The target is a TIGR03792 family protein from an unclassified Synechococcus.

Target sequence (residues named without a prefix): MSDQPIAIEHLCFRVPPGGQRAFVLQDEQVWGPALHQQPGFLGKEVWLDAEDPELVHLIIRWASHAAWKAFPSEQAEALDRQMRPFYVRLEQAREYQLWQPDLLGEGQA

Starting antibody Fv (heavy chain H: and light chain L:, each numbered sequentially): VH: QVQLVQSGAEVKKPGASVKVSCKAFGYTFRLTKRHWVRQAPGQGLEWVGWILTDIDRTNYAQKFQGRVTMTRDTSISTAYMELSRLRSDDTAVYYCARSFFSSSNLHIWGQGTMVTVSS VL: DIQMTQSPSSVSASVGDRVTIACRASESTYGDLNWYQQRPGKAPQLLIYATSHLKSGVPSRFSGSGSGTDFTLTINSLQPEDFATYYCQQDYRTPLTFGGGTKLEIK

Structure prediction before any mutation:
Amino acid sequence: MSDQPIAIEHLCFRVPPGGQRAFVLQDEQVWGPALHQQPGFLGKEVWLDAEDPELVHLIIRWASHAAWKAFPSEQAEALDRQMRPFYVRLEQAREYQLWQPDLLGEGQA
Amino acid sequence: QVQLVQSGAEVKKPGASVKVSCKAFGYTFRLTKRHWVRQAPGQGLEWVGWILTDIDRTNYAQKFQGRVTMTRDTSISTAYMELSRLRSDDTAVYYCARSFFSSSNLHIWGQGTMVTVSS
Amino acid sequence: DIQMTQSPSSVSASVGDRVTIACRASESTYGDLNWYQQRPGKAPQLLIYATSHLKSGVPSRFSGSGSGTDFTLTINSLQPEDFATYYCQQDYRTPLTFGGGTKLEIK
């Protein structure tokens, strides 16, 4: 069991007007297989911004920060090249550590 | 293949400011950081901070907070570091370097810019 | 801040020798440990990232190992171009910090 906390990657992309669906579909085709194969990838959620219809949020969970950092640089560049026609710019990129409850002695009241 | 080319050497007096540029040539992946690392003569390496290539977000070492400003001009693929209120112990070679967003292994380095601060 | 301590600060060796350089972090870096080579008058160059992964183009005589707080760079069968200064660096948490360096000199 890893003692490292789960790492959260948050990306926010601005897409062309009306382009949210196209971006999400391209992201699933391009990044989906690569992430699924990556050790320590735990999942990805896509959030459509409730107030700005040109924003798409990607929330990516990694087993640890080390697992995230191990993603091959050249592969990431190639995948981003395939995404570029579908977004205008990257608006936000942040890292978080998931707060995880400390479970002491199962069965205690 | 990406290369980083920095502006030329600078000589400054104490109290002045210096602005060093770092231009990228070749394909530029948008999820990257441009770091600045300095090396005083005969000394080791000291991280100054980074700026994201496409987003106006920075992270400065606390030692430089209030004296350093990092900016970029994406239209010419250039990052800048400005250091103000220079002191003699700011004399160093200033390197720019690139990492990806997810890590800070510095896989591409500029040639360095010597900044000399003398009265 | 995570302090990085390298040892030795310098080492003299001959072509063909095996050299080992140690790096210790003040707290766990979870494998986020990189090694750089700096030849006199040149910028540093990345050799190894994530403890043990060789950057593309780095000769196989270089290797890295370790975990937690203790890391090692090993150079097998030294070549003339390997006489340089070596730095470790953690990239687990900002501020990024480097070891003090190990100068490898020809005996």

All structures and binding outcomes here are computed predictions, not experimental measurements.

## Design 1

Is H:phenylalanine 29 to arginine expected to enhance or reduce affinity? It is expected to reduce it, so the starting design stays. The mutation puts a positive charge in place of an aromatic ring in CDR-H1. Neither version is placed reliably on the target, so contacts cannot explain the loss.

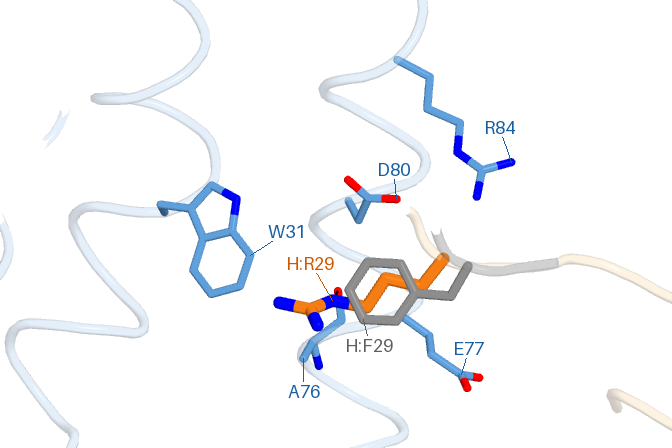
H:phenylalanine 29 (gray) to arginine (orange), with target Trp31, Ala76, Glu77, Asp80 and Arg84 in blue. Each close-up shows one of several predicted models, with close polar atoms joined by dashes; the text goes by what most predictions agree on, which may be fewer bonds.

## Design 2

Would H:arginine 57 to serine bind better or worse than the starting design? Worse, by prediction, and it is dropped. CDR-H2 trades a long, charged side chain for a small polar one, but again there is no trustworthy complex to interpret.

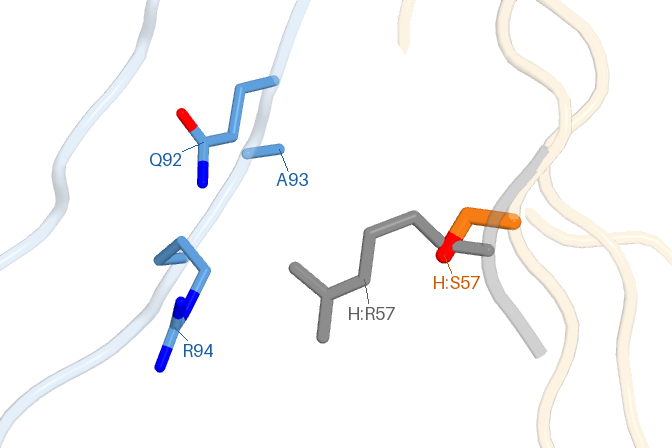
H:arginine 57 to serine, with target Gln92, Ala93 and Arg94.

## Design 3

Is binding diminished by H:phenylalanine 100 to tyrosine? No, predicted binding is enhanced, and this becomes the best design so far.

The antibody now takes a well-defined position. In CDR-H3, H:Tyr100 rests against the target's helical Ser73 and Glu77 and hydrogen-bonds to Glu77. The only addition is a hydroxyl, which suggests that this acidic patch suits a ring able to donate a hydrogen bond.

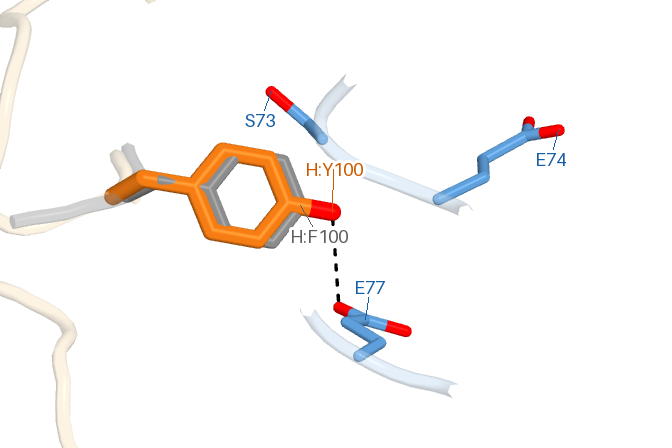
H:phenylalanine 100 to tyrosine, with target Ser73, Glu74 and Glu77.

## Design 4

Does L:serine 56 to lysine give a binder at least as good as the best design so far? Yes, it is predicted to match it, though without a gain it is not kept. Lysine could in principle pair with target Glu74, but this CDR-L2 position only grazes it before and after. A new hydrogen bond from H:Arg57 to Gln92 brings no evident benefit.

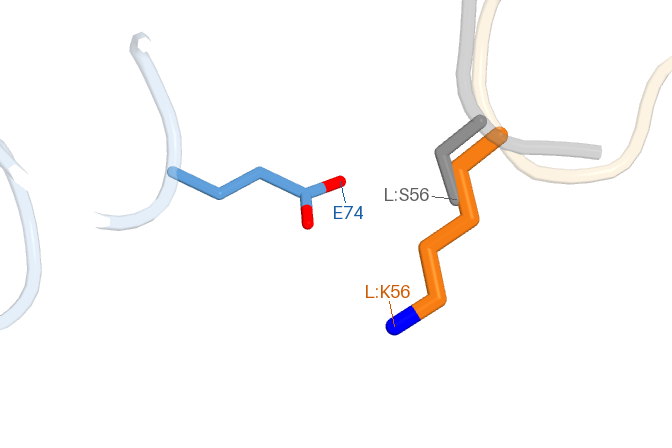
L:serine 56 to lysine, with target Glu74.

## Design 5

In what direction, if any, would binding move with H:phenylalanine 29 to tyrosine, H:arginine 57 to tryptophan, H:arginine 98 to histidine and H:phenylalanine 101 to methionine? Predicted binding stays put, and none is kept.

The antibody shifts. H:Tyr29 still touches target Glu77 but leaves Ala76 and Asp80. H:Trp57 lies against Glu91, giving up both a hydrogen bond to the Ala93 backbone and a positive charge close to Arg94. H:His98 replaces a salt bridge to Glu77 with a hydrogen bond and packing. H:Met101 meets Leu11 and Leu90 instead of Trp68, Ala93 and Arg94. Gains and losses may cancel.

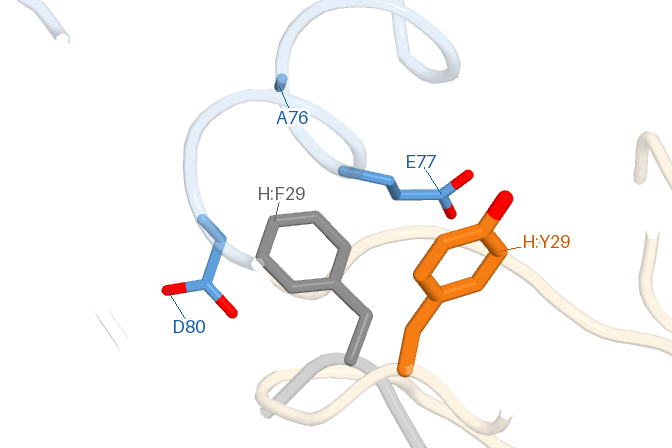
H:phenylalanine 29 to tyrosine, with target Ala76, Glu77 and Asp80.

## Design 6

With H:tyrosine 27 to aspartate and L:aspartate 32 to tryptophan, does binding match, exceed or fall short of the best design so far? It is predicted to fall far short, and both are discarded.

Beforehand, H:Tyr27 hydrogen-bonds to target Asp80 and lies against Arg81 and Arg84, while L:Asp32 forms a salt bridge with Lys69. Afterward, the antibody has no dependable placement. The new aspartate may repel Asp80, or tryptophan may be too bulky beside Lys69, but the effects cannot be separated.

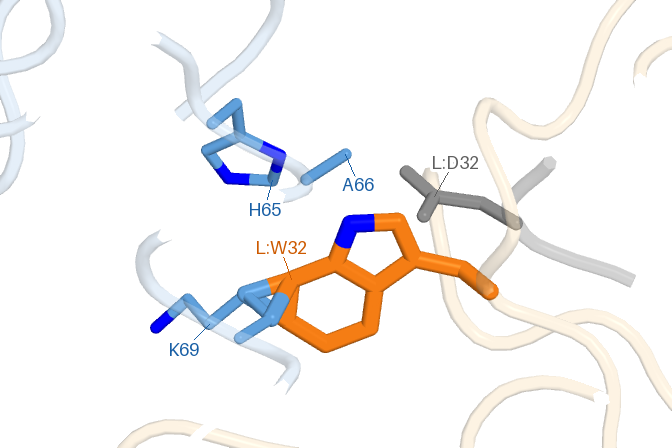
L:aspartate 32 to tryptophan, with target His65, Ala66 and Lys69.

## Design 7

Are H:tyrosine 27 to methionine, H:arginine 30 to asparagine, H:leucine 31 to tyrosine and H:tyrosine 100 to leucine together expected to enhance or reduce affinity? They are expected to reduce it sharply, and all are dropped.

The modelled complex becomes uncertain. Among the old contacts, H:Arg30 touches target Arg84 and Tyr87, H:Leu31 touches Leu11 and Leu90, and the two tyrosines hydrogen-bond to Asp80 and Glu77. Design 3 makes the loss of the polar ring at H:100 a plausible cause, though the three CDR-H1 mutations may contribute.

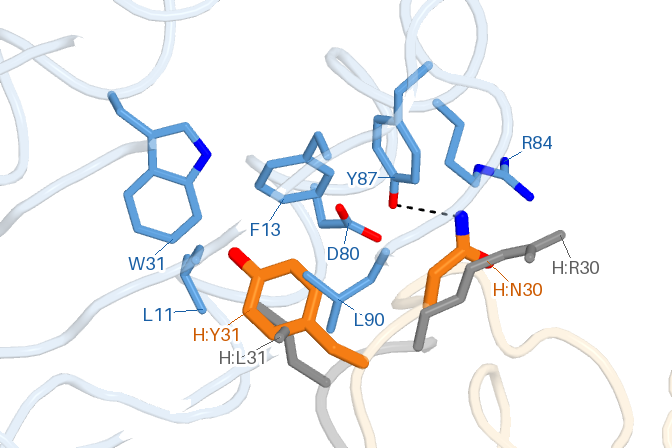
H:arginine 30 to asparagine and H:leucine 31 to tyrosine, with target residues including Leu11, Arg84, Tyr87 and Leu90.

## Design 8

Would a variant with H:arginine 30 to phenylalanine and L:aspartate 32 to serine bind better or worse than the best design so far? Better, by prediction, and both carry forward.

H:Phe30 lies against target Arg84 without the old arginine's like charge, which probably relieves repulsion. The small L:Ser32 only brushes His65 and Lys69, so the former salt bridge to Lys69 appears dispensable. The antibody also shifts, bringing H:Leu31 to Asp80, H:Tyr100 to Ala76 and H:Phe101 to Leu11, while H:Tyr27 loses its bond to Asp80. Neither mutation can take sole credit.

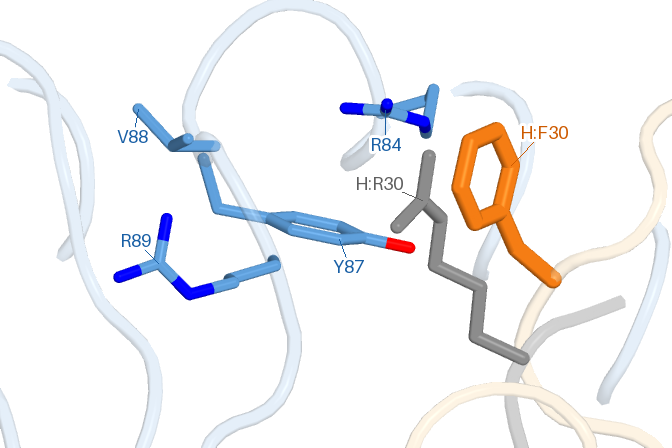
H:arginine 30 to phenylalanine, with target Arg84, Tyr87, Val88 and Arg89.

## Design 9

Is binding diminished by L:aspartate 91 to isoleucine? No, computed binding is enhanced, and the mutation is kept.

In CDR-L3, aspartate hardly reaches target His65, whereas isoleucine packs against Lys69. Lysine has a long hydrocarbon stem, which may suit a nonpolar neighbor, and removing an unpaired charge may also help. Elsewhere, H:Asn105 gains a hydrogen bond to the Lys69 backbone, H:Arg57 gains one to Gln92, and L:Tyr30 meets Pro5.

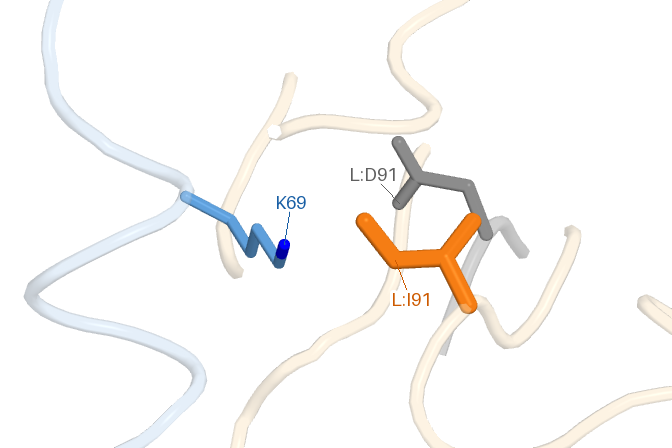
L:aspartate 91 to isoleucine, with target Lys69.

## Design 10

With the best design so far as the bar, does H:threonine 53 to isoleucine plus H:serine 103 to threonine clear it? Yes, the pair is predicted to surpass it, and both stay.

H:Ser103 only skims target Lys69 and Ser73, while threonine, with its extra methyl group, settles against Lys69. H:53 in CDR-H2 makes no lasting target contact in either form. It could still influence loop shape, so the visible contact need not be the source of the gain.

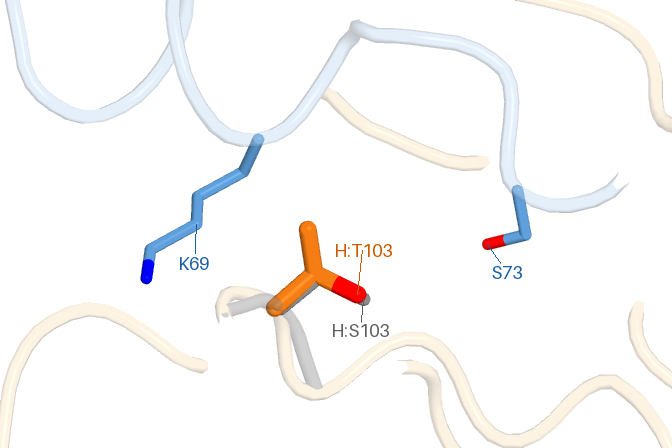
H:serine 103 to threonine, with target Lys69 and Ser73.

## Design 11

In what direction, if any, would L:lysine 55 to arginine move binding? Predicted binding stays level, and lysine remains. Arginine forms a salt bridge from CDR-L2 to target Glu74, where lysine has no persistent contact. The attraction may merely repay the cost of taking two charges partly out of water.

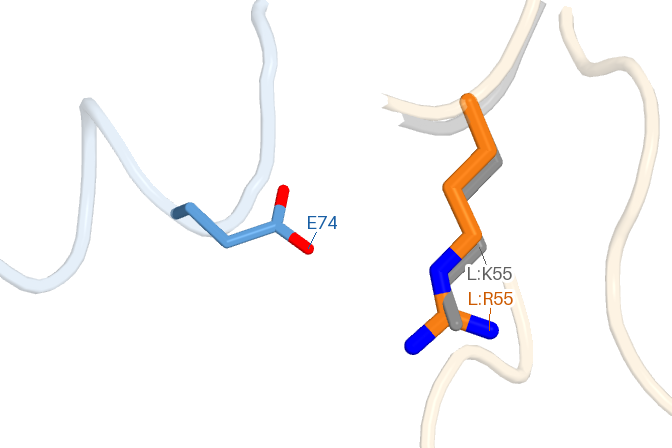
L:lysine 55 to arginine, with target Glu74.

## Design 12

Does a variant with H:phenylalanine 101 to valine, H:histidine 107 to tyrosine, L:serine 52 to aspartate and L:histidine 53 to asparagine retain, exceed or fall short of the binding of the best design so far? It is predicted to exceed it, and all four carry forward.

H:Tyr107 packs against target Ser73 and Glu77 and hydrogen-bonds to Glu77, where histidine makes only glancing contact. H:Val101 gives up most of the ring's packing with Leu11, Leu90 and Ala93. L:Asn53 loosens contact with Ala70, and L:52 stays off the target.

Meanwhile, H:Ser102 gains a hydrogen bond to Glu9, H:Leu31 trades Leu90 for Phe13 and Tyr87, and H:Tyr100 loses contact with Asp80. The benefit may lie in this wider rearrangement.

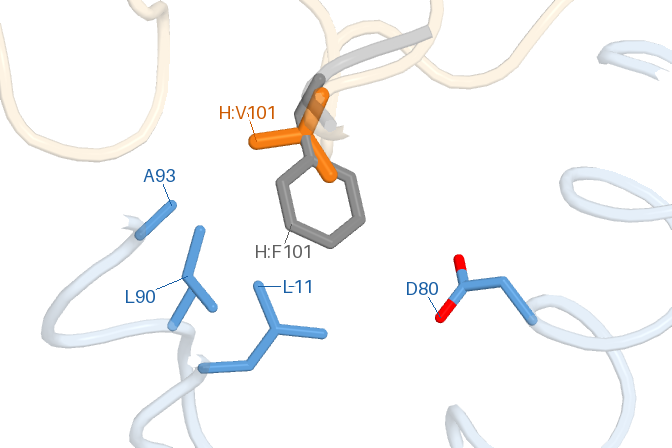
H:phenylalanine 101 to valine, with target Leu11, Asp80, Leu90 and Ala93.

## Design 13

Are H:threonine 103 to serine and H:tyrosine 107 to histidine expected to enhance or reduce affinity? They are expected to do neither, so these reversions are not adopted.

Serine and threonine now both hydrogen-bond to target Ser73. Histidine, like tyrosine, touches Ser73 and bonds to Glu77. The preserved bonds probably explain the tie, which cautions against crediting the earlier gains to H:Thr103 or H:Tyr107 alone.

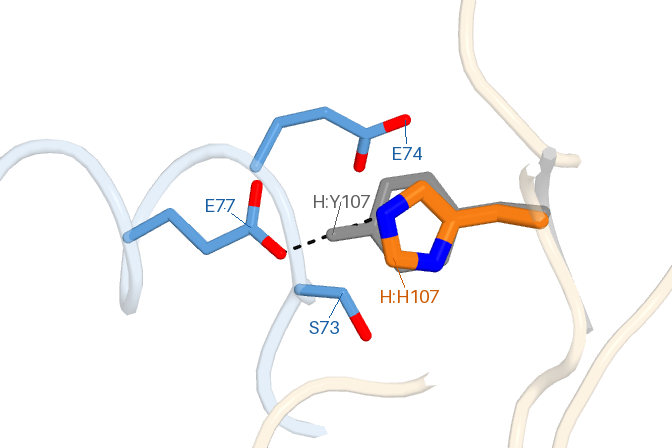
H:tyrosine 107 to histidine, with target Ser73, Glu74 and Glu77.

## Design 14

Would a variant with H:tyrosine 27 to asparagine, H:leucine 31 to asparagine, H:lysine 33 to arginine and H:tyrosine 100 to histidine bind better or worse than the best design so far? Neither; predicted binding is about the same, and it is set aside.

H:Asn31 exchanges leucine's packing against target Phe13 and Tyr87 for hydrogen bonds to Asp80 and Tyr87. H:His100 keeps contact with Ala76 and Glu77 and bonds to Asp80, consistent with a polar ring suiting this site. H:27 and H:33 have little or no target contact in either version.

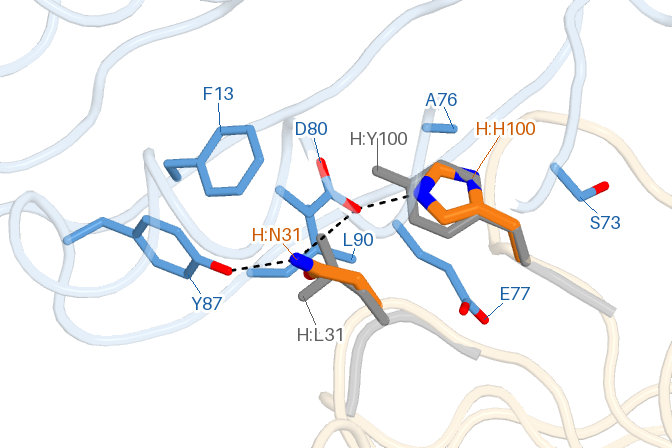
H:tyrosine 100 to histidine and H:leucine 31 to asparagine, with target residues including Phe13, Ala76, Glu77, Asp80 and Tyr87.

## Design 15

Is binding diminished by H:leucine 31 to valine with H:valine 101 to isoleucine? No, it is predicted to be undiminished, but no better, and neither is kept.

The shorter H:Val31 holds on to target Tyr87 but loses Phe13 and Asp80. The longer H:Ile101 makes firmer contact with Leu90 and Ala93. Packing gained at one site may offset packing lost at the other.

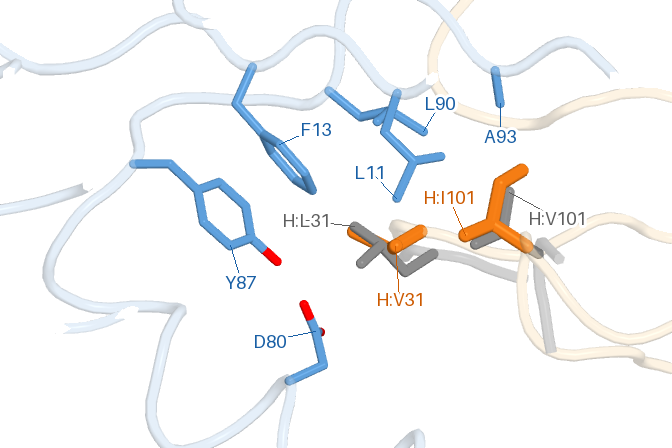
H:leucine 31 to valine and H:valine 101 to isoleucine, with target residues including Phe13, Asp80, Tyr87, Leu90 and Ala93.

## Design 16

Do H:tyrosine 27 to asparagine, H:tyrosine 107 to arginine, L:asparagine 53 to aspartate and L:serine 56 to arginine give a binder at least as good as the best design so far? No, predicted binding falls short, and they are dropped.

H:Arg107 forms a salt bridge with target Glu74 but abandons tyrosine's contacts with Ser73 and Glu77. The other new side chains only graze the target. H:Asn105 swaps its bond to Ser73 for one to the Lys69 backbone, and H:Leu31 slips from Phe13 and Tyr87 to Leu90. A looser hold on Ser73 and Glu77 is a plausible cause, though no mutation is isolated.

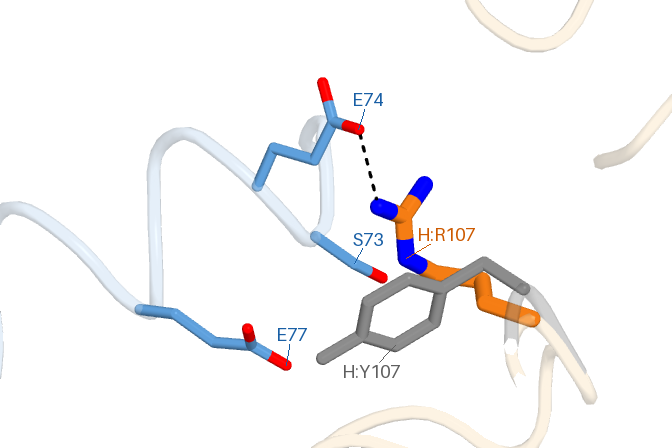
H:tyrosine 107 to arginine, with target Ser73, Glu74 and Glu77.

## What the predictions favor

The best overall is design 12, predicted to bind far better than the start. It carries H:Phe30, H:Ile53, H:Tyr100, H:Val101, H:Thr103, H:Tyr107, L:Ser32, L:Asp52, L:Asn53 and L:Ile91.

Its sequence: VH: QVQLVQSGAEVKKPGASVKVSCKAFGYTFFLTKRHWVRQAPGQGLEWVGWILIDIDRTNYAQKFQGRVTMTRDTSISTAYMELSRLRSDDTAVYYCARSYVSTSNLYIWGQGTMVTVSS VL: DIQMTQSPSSVSASVGDRVTIACRASESTYGSLNWYQQRPGKAPQLLIYATDNLKSGVPSRFSGSGSGTDFTLTINSLQPEDFATYYCQQIYRTPLTFGGGTKLEIK

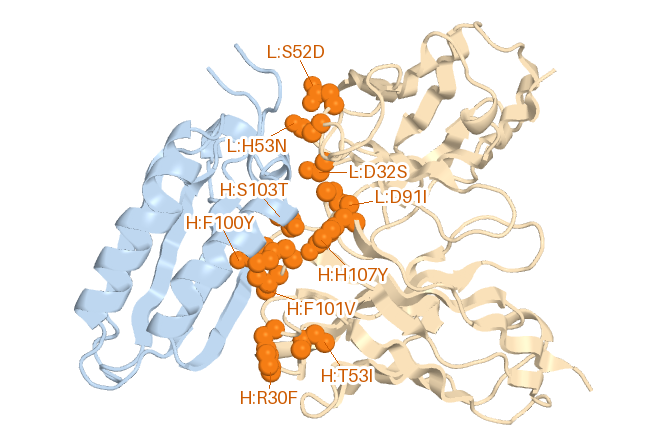
The final complex, with the target pale blue, the binder pale orange and side chains that differ from the start as orange spheres.

The predictions favor a CDR-H3 that grips the target's helical Ser73 and Glu77. Rings that can hydrogen-bond, tyrosine or histidine, suit H:100 and H:107, alongside the salt bridge from H:Arg98 to Glu77. Small polar side chains complete the loop's hold: H:Ser102 bonds to Glu9, while H:Asn105 and either threonine or serine at H:103 can bond to Ser73.

Around target His65 and Lys69, they favor nonpolar isoleucine at L:91 and accommodate a small serine at L:32, with L:Tyr30, L:Tyr49 and L:Tyr92 adding aromatic contacts. H:Asp54, H:Ile55 and H:Arg57 line the target strand from Leu90 to Ala93. An uncharged ring at H:30 appears preferable to arginine near Arg84, and H:31 accepts either leucine's packing or asparagine's hydrogen bonds.

The changes to avoid are arginine at H:29 and serine at H:57, each unfavorable in the starting design. Aspartate at H:27, leucine at H:100, arginine at H:107 and tryptophan at L:32 are suspect too, though seen only alongside other mutations. Placing positive side chains near target Glu74 brings no predicted gain.